Interviewer: The target is the co-chaperone DjlA N-terminal domain-containing protein from Bacteroidales: MNVILSKQEKYAIVSVLIKIMEADGIIDPHEVEFLDGVLVDLNISEQEMEIIQEYDLGQDIAIIKQLSNEKMNAAKELFIKMAKCDGYADPRELQIISSLA

The starting nanobody, numbered sequentially rather than by an antibody scheme, is: QVQLVESGGGSVQPGGSLRLSCVVSGYTYSIDAIGWFRQVPGKGLEWVSGINLRDDITYYADSVKGRFTISQDNAKNTVYLQMNSLKPEDTAMYYCAAGLRFSRDAGLYAYWGKGTQVTVSS

Here is the predicted structure of the unmutated complex.
């Protein structure tokens, strides 16, 4: 990810990734490995994860819809990669992604 | 890679005690919850107990409250389930599982041990 994000933008993106992971009620190791790579890349601490897990989807959408086109495209690429971690995108995961359009 | 290894199962008489261990290895950055689940052959998984690793908050199914205690030893990367006053209905394969946050839903745990058998019989 080659854009500079604010703290709130990072938190909203990670919060959406977690919601995509949980959307079909089954989390597998590939999704966790992908999430962990994003957390390292964005320099998210364990303490920040506690904050992020309190974000609701409405808060996430509000922040993400205000992203610049460059930031939005980068975020959408992450969301799609998460949804495809097991080689199959679940309709519930795709529904979350479409709500951000 | 996160790996979980259970131990401490065995056979005991009703009223007896066992202490299960779940040794966690691999990275822990996004993982904050360990749960214990159990399964009787031919039946679904039943949630037993859980712990949040960062804040040490513990959770118990009604069927085990007062008899089971979950705890952790961070120096050993180990979660324990102390099982007291065991009953024949506690007989099951016990699994530890790791996930991002506490849930009673087995599906939200990405990593699972192979299980350890607990048998309570007279």
């Amino acid at each position: 990810m080659n854009v500079i994000l604010s703290k709130q933008e990072k938190y909203a993106i990670v919060s959406v990734l977690i919601k995509i992971m949980e959307a079909d009620g089954i989390i597998d190791p590939h999704e966790v490995e992908f999430l962990d790579g994003v957390l390292v890349d964005l320099n998210i601490s364990e303490q920040e994860m506690e904050i992020i897990q309190e974000y609701d989807l409405g808060q996430d959408i509000a922040i993400i819809k205000q992203l610049s086109n460059e930031k939005m495209n980068a975020a959408k690429e992450l969301f799609i990669k998460m949804a495809k971690c097991d080689g199959y995108a679940d309709p519930r995961e795709l529904q979350i992604i479409s709500s951000l359009a | 890679q996160v790996q979980l290894v259970e131990s401490g199962g065995g056979s005991v008489q009703p009223g007896g005690s066992l202490r299960l261990s779940c040794v966690v290895s691999g990275y822990t950055y996004s993982i904050d919850a360990i749960g214990w689940f159990r399964q009787v052959p031919g039946k679904g998984l039943e949630w037993v107990s859980g712990i949040n690793l960062r804040d040490d908050i513990t959770y118990y199914a009604d069927s085990v409250k007062g008899r089971f205690t979950i705890s952790q030893d961070n120096a050993k990367n180990t979660v324990y389930l102390q099982m007291n006053s065991l009953k024949p209905e506690d007989t099951a394969m016990y699994y530890c599982a790791a996930g991002l946050r506490f849930s009673r839903d087995a599906g939200l745990y990405a990593y699972w041990g192979k299980g350890t058998q607990v048998t309570v019989s007279s």

Designer: All the complex structures are predictions, and every effect on binding is computed from them rather than measured.

Interviewer: What happens with G107A and L108F, in the binder's CDR3?

Designer: Predicted affinity decreases sharply, and the mutant cannot be placed reliably on the target. In the parent, the best design so far, G107 makes a backbone-to-backbone hydrogen bond with target I27, while L108 rests against target E22, G25 and I27. An added methyl or a rigid ring may crowd this close approach to the target's loop, but either substitution could be responsible.

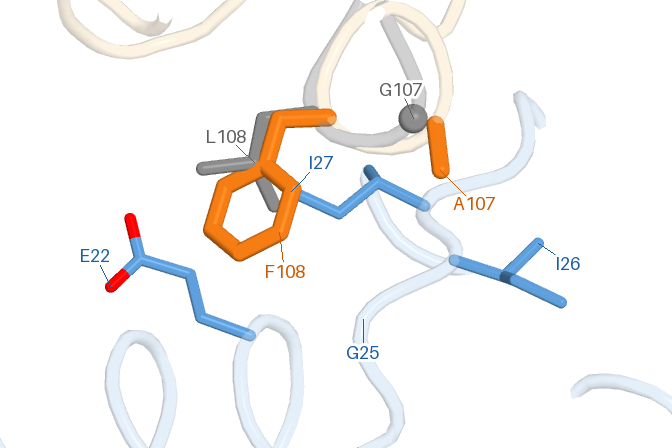
Binder G107A and L108F near target E22, G25 and I27, with old side chains gray, new ones orange and target residues blue. The close-ups each come from a single predicted structure, whose polar contacts are dashed; a bond that most other predictions lack is treated as absent in the text.

Interviewer: How about Y27S in CDR1 with A110V in CDR3?

Designer: That gives a large decrease in predicted affinity. Binder Y27 has no consistent contact, whereas A110 sits against target I27 and D28. Branched valine may be too bulky there, though the mutant has no dependable pose in which to check.

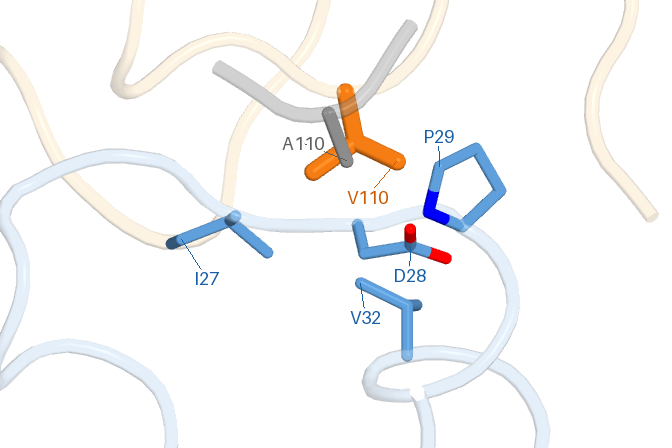
Binder A110V beside target I27, D28, P29 and V32.

Interviewer: And two phenylalanines, Y29F and R101F?

Designer: Predicted affinity falls steeply, and the binding mode becomes uncertain. The parent's Y29, in CDR1, touches target L39 and hydrogen-bonds to the backbone of target I44. Its R101, in CDR3, forms a salt bridge with target E22 and lies against Q53. The substitutions remove a hydroxyl and a positive charge, and either loss could matter.

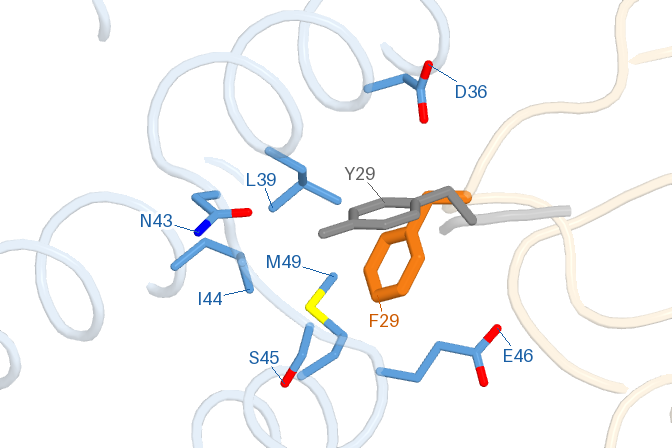
Binder Y29F among target L39, I44, E46 and M49.

Interviewer: What do G107D and A110Y do?

Designer: They greatly decrease predicted affinity, leaving no trustworthy pose. Both replace tiny binder residues that meet the target loop around I27. Aspartate brings negative charge toward an acidic surface, and tyrosine needs far more room than alanine, so repulsion and crowding are both plausible.

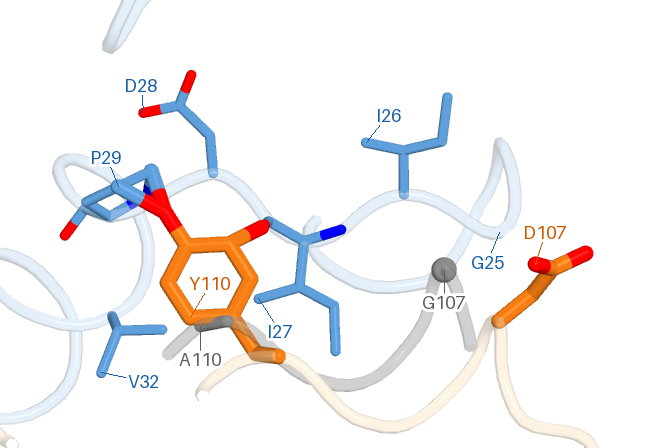
Binder G107D and A110Y along the target stretch from G25 to P29.

Interviewer: What about D55R in CDR2 with L100I in CDR3?

Designer: Predicted affinity increases, and this mutant becomes the parent. Binder D55 had no stable partner, but R55 forms a salt bridge with target E54 and a hydrogen bond to the backbone of target E50. Reversing the charge seems to suit that acidic helix.

Binder I100 keeps leucine's contacts with target I18 and M21, trades L35 for I27, and hydrogen-bonds through its backbone to target Q53. Elsewhere, binder T28 and Y29 gain packing against target D36 and E46 respectively, while binder S30 loses its backbone bond to D36. Neither substitution can take the credit alone.

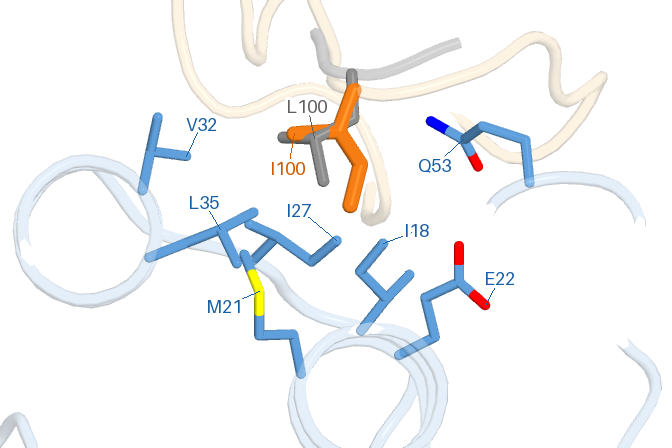
Binder L100I among target I18, M21, I27, L35 and Q53.

Interviewer: On that parent, how do S30F and Y111R fare?

Designer: There is a steep drop in predicted affinity, with no clear placement of the binder. Phenylalanine cannot reproduce the hydrogen bond from the S30 side chain in CDR1 to target D36. In CDR3, Y111 covers target P29 and V32, a nonpolar patch that probably suits a ring better than a charged arginine.

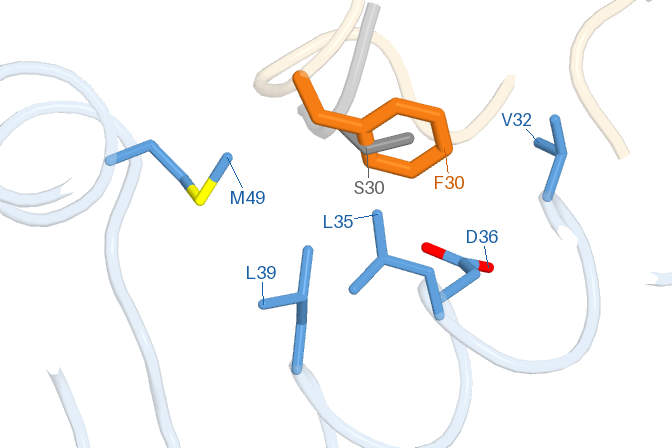
Binder S30F near target V32, L35, D36 and L39.

Interviewer: And S30K with I100T?

Designer: Again predicted affinity is far lower, and the pose is unreliable. Lysine might seem a natural partner for target D36, but it is much longer than the serine that bonds there. Threonine puts a hydroxyl where binder I100 meets the hydrophobic target residues I18, M21 and I27. Either mismatch could explain the loss.

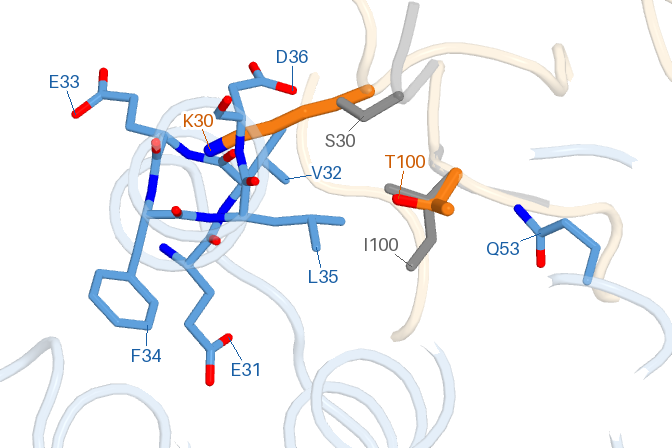
Binder S30K and I100T laid onto the parent's pose, with target V32, L35, D36 and Q53.

Interviewer: What comes of changing both CDR2 arginines, with R54K and R55S?

Designer: Predicted affinity decreases. Binder R54 lies against target E46 and E50, whereas K54 keeps only E50. Binder S55 merely grazes E50, giving up both the hydrogen bond to its backbone and the salt bridge with target E54. This suggests that reach and positive charge are useful along this helix.

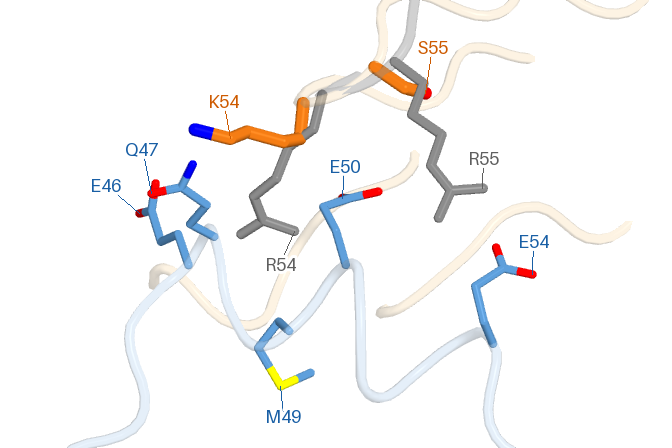
Binder R54K and R55S opposite target E46, E50 and E54.

Interviewer: How does I31A with A110K turn out?

Designer: The mutant loses a great deal of predicted affinity and has no convincing pose. Binder I31, in CDR1, only brushes target V32, while A110 fits against target I27, D28 and P29. Lysine may not fit there despite the nearby acid, although trimming I31 could also unsettle the binder's own loop.

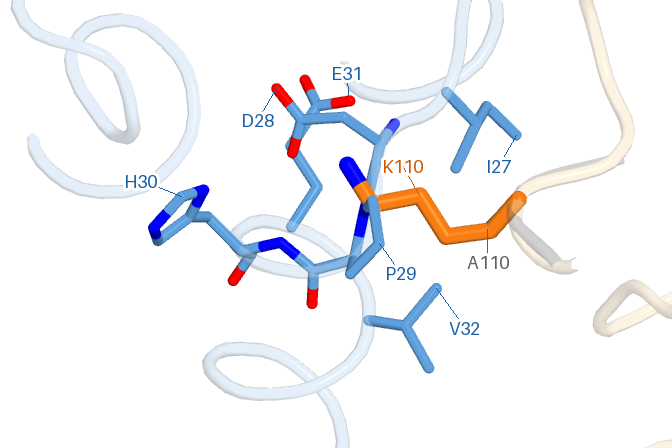
Binder A110K overlaid on the parent's pose, beside target I27, D28 and P29.

Interviewer: What about S30H with R55K?

Designer: Predicted affinity decreases greatly, and the new contacts are too uncertain to read. Histidine puts a ring where the small serine bonds to target D36. Lysine preserves the charge of R55 but lacks its branched guanidinium group, which may help it engage target E54 and the E50 backbone together.

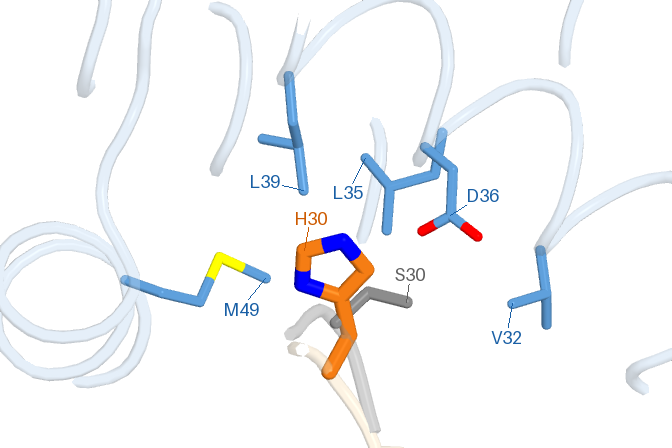
Binder S30H near target L35, D36 and L39.

Interviewer: And the hydrophobic exchanges I31L and I100M?

Designer: They lower predicted affinity. Binder L31 skims target V32 just as isoleucine does, but M100 retains only target M21, losing I18, I27 and the backbone bond to Q53. Binder Y29 also loses target L39, and binder R101 loses Q53, although R54 gains a salt bridge with target E50. Flexible methionine may fill the hydrophobic patch less well than compact isoleucine.

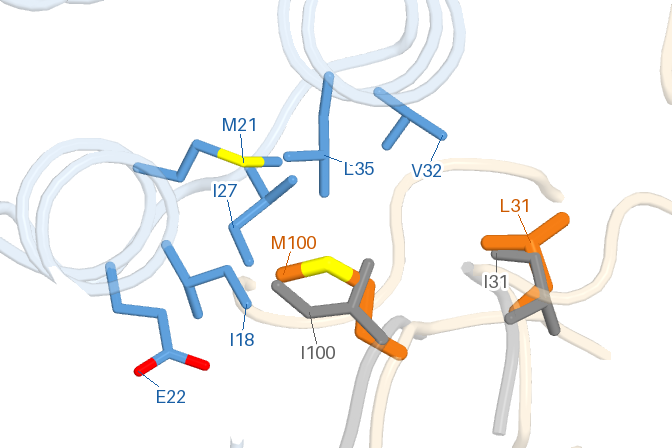
Binder I31L and I100M with target I18, M21, I27 and V32.

Interviewer: What is the effect of S30T and Y109R?

Designer: A large decrease in predicted affinity, without a credible pose. The parent's contacts don't readily explain it: threonine keeps a hydroxyl that could bond to target D36, and binder Y109 hardly reaches target I27. The extra methyl may crowd the site, or Y109 may help shape CDR3.

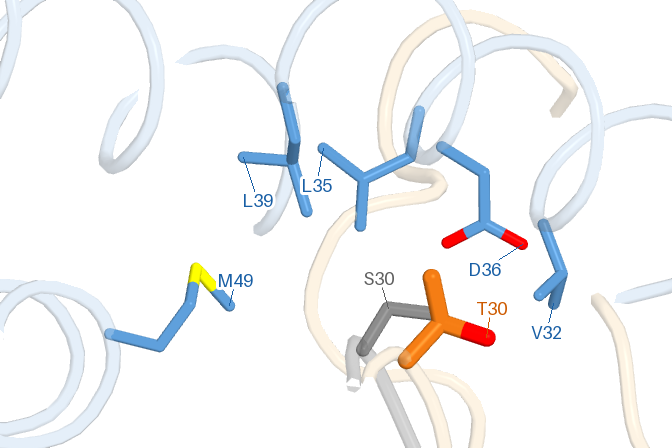
Binder S30T placed on the parent's pose, near target V32, L35 and D36.

Interviewer: How about L108Y with Y109G?

Designer: Predicted affinity drops far below the parent's, and no binding mode is well supported. Tyrosine may be too large for the place L108 occupies against target E22, G25 and I27. Glycine at binder position 109 removes little direct contact but could make CDR3 floppier.

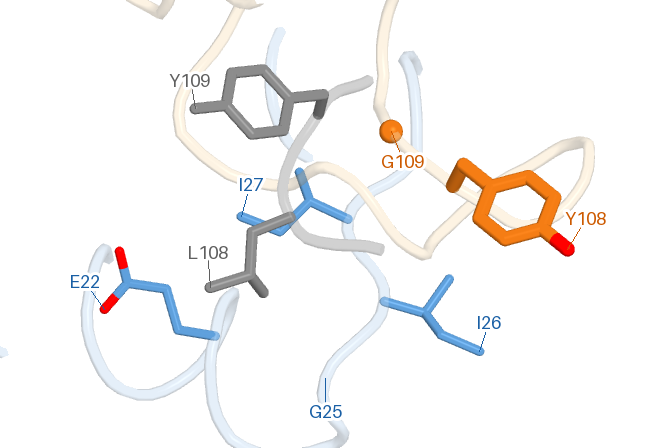
Binder L108Y and Y109G superimposed on the parent's pose, with target E22, G25, I26 and I27.

Interviewer: What happens with Y27R and D32N, both in CDR1?

Designer: Predicted affinity increases, and both are carried forward. Neither original residue has a persistent contact, and the replacements make only glancing ones, R27 with target E46 and N32 with target Q53. Elsewhere, binder Y29 gains packing against target M49, and binder R54 gains a salt bridge with target E50. Both substitutions make the binder more positive, which may suit this acidic surface, but their direct contacts explain little.

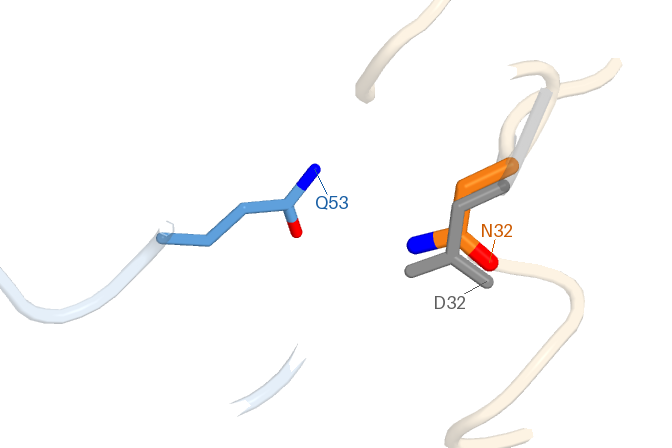
Binder D32N beside target Q53.

Interviewer: From there, what do Y29T and S30N do?

Designer: They decrease predicted affinity sharply. Binder Y29 spans target L39, I44, S45, E46 and M49 and bonds to the I44 backbone, while T29 reaches only E46. Binder N30 hydrogen-bonds to the backbone of target V32 in place of serine's bond to D36. CDR1 thus gives up both hydrophobic packing and its serine link, and either loss could be costly.

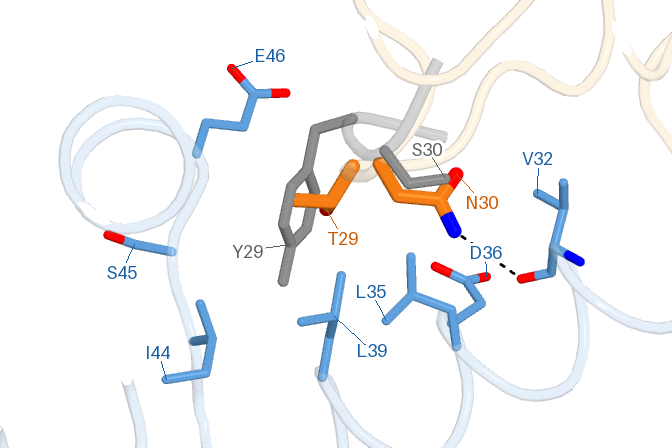
Binder Y29T and S30N with target V32, D36, L39, I44 and E46.

Interviewer: And Y29I with L108R?

Designer: Predicted affinity increases, so both substitutions stay. Binder I29 holds on to target L39 and E46, though it loses tyrosine's other contacts, including the I44 hydrogen bond. Binder R108 still lies against target G25 and exchanges leucine's packing on E22 and I27 for a hydrogen bond to the E22 backbone. Binder S30 also gains contact with target L35 and recovers its backbone bond to D36. A smaller hydrophobe may let CDR1 settle closer, but the two substitutions' effects cannot be separated.

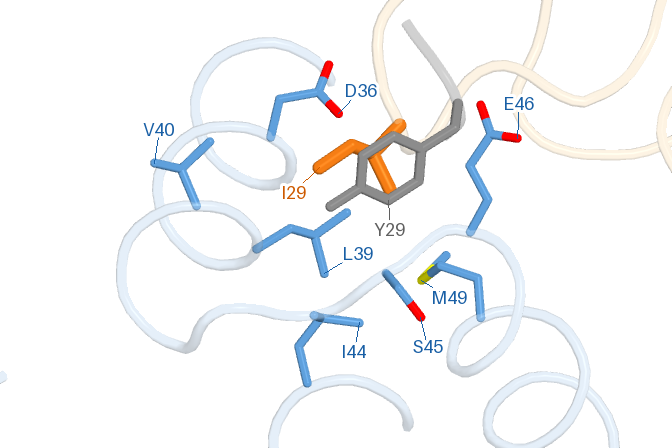
Binder Y29I among target D36, L39, I44 and E46.

Interviewer: Which design is best overall?

Designer: That mutant, which carries Y27R, Y29I, D32N, D55R, L100I and L108R. Its predicted affinity is far higher than the starting design's, and its interface is modelled with confidence. Its sequence is: QVQLVESGGGSVQPGGSLRLSCVVSGRTISINAIGWFRQVPGKGLEWVSGINLRRDITYYADSVKGRFTISQDNAKNTVYLQMNSLKPEDTAMYYCAAGIRFSRDAGRYAYWGKGTQVTVSS

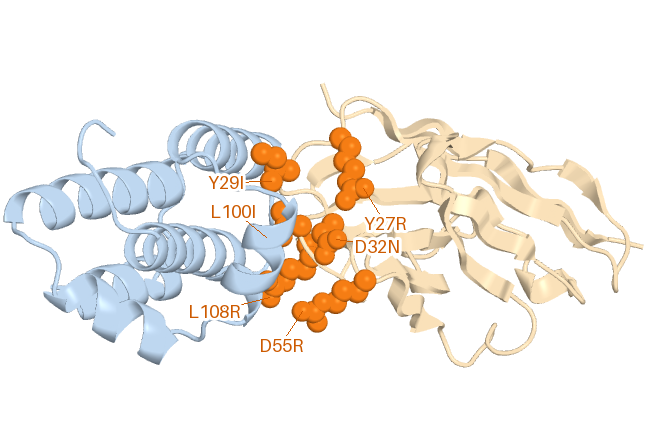
The whole final complex, with the target pale blue, the binder pale orange and side chains that differ from the start as orange spheres.

Interviewer: So what does this target want from a binder?

Designer: The predictions favor compact hydrophobic contacts surrounded by well-placed positive charge. Binder I100 packs against target M21 and E22 and bonds through its backbone to Q53, binder I29 meets target L39, and binder Y111 covers target P29 and V32. Arginines at binder positions 54 and 55 pair with the target's E50 and E54 patch, while those at 101 and 108 engage the side chain and backbone of target E22.

They also favor small residues where the chains come close: binder S30, alongside T28, bonding to target D36, and binder G107 and A110 against the target's I27 loop. Every mutant that enlarges position 30, 107 or 110 has much lower predicted affinity, even when it adds positive charge. Aromatic rings at 108, threonine at 29 or 100, methionine at 100 and replacing Y109 also look best avoided, though each was only seen alongside a second substitution.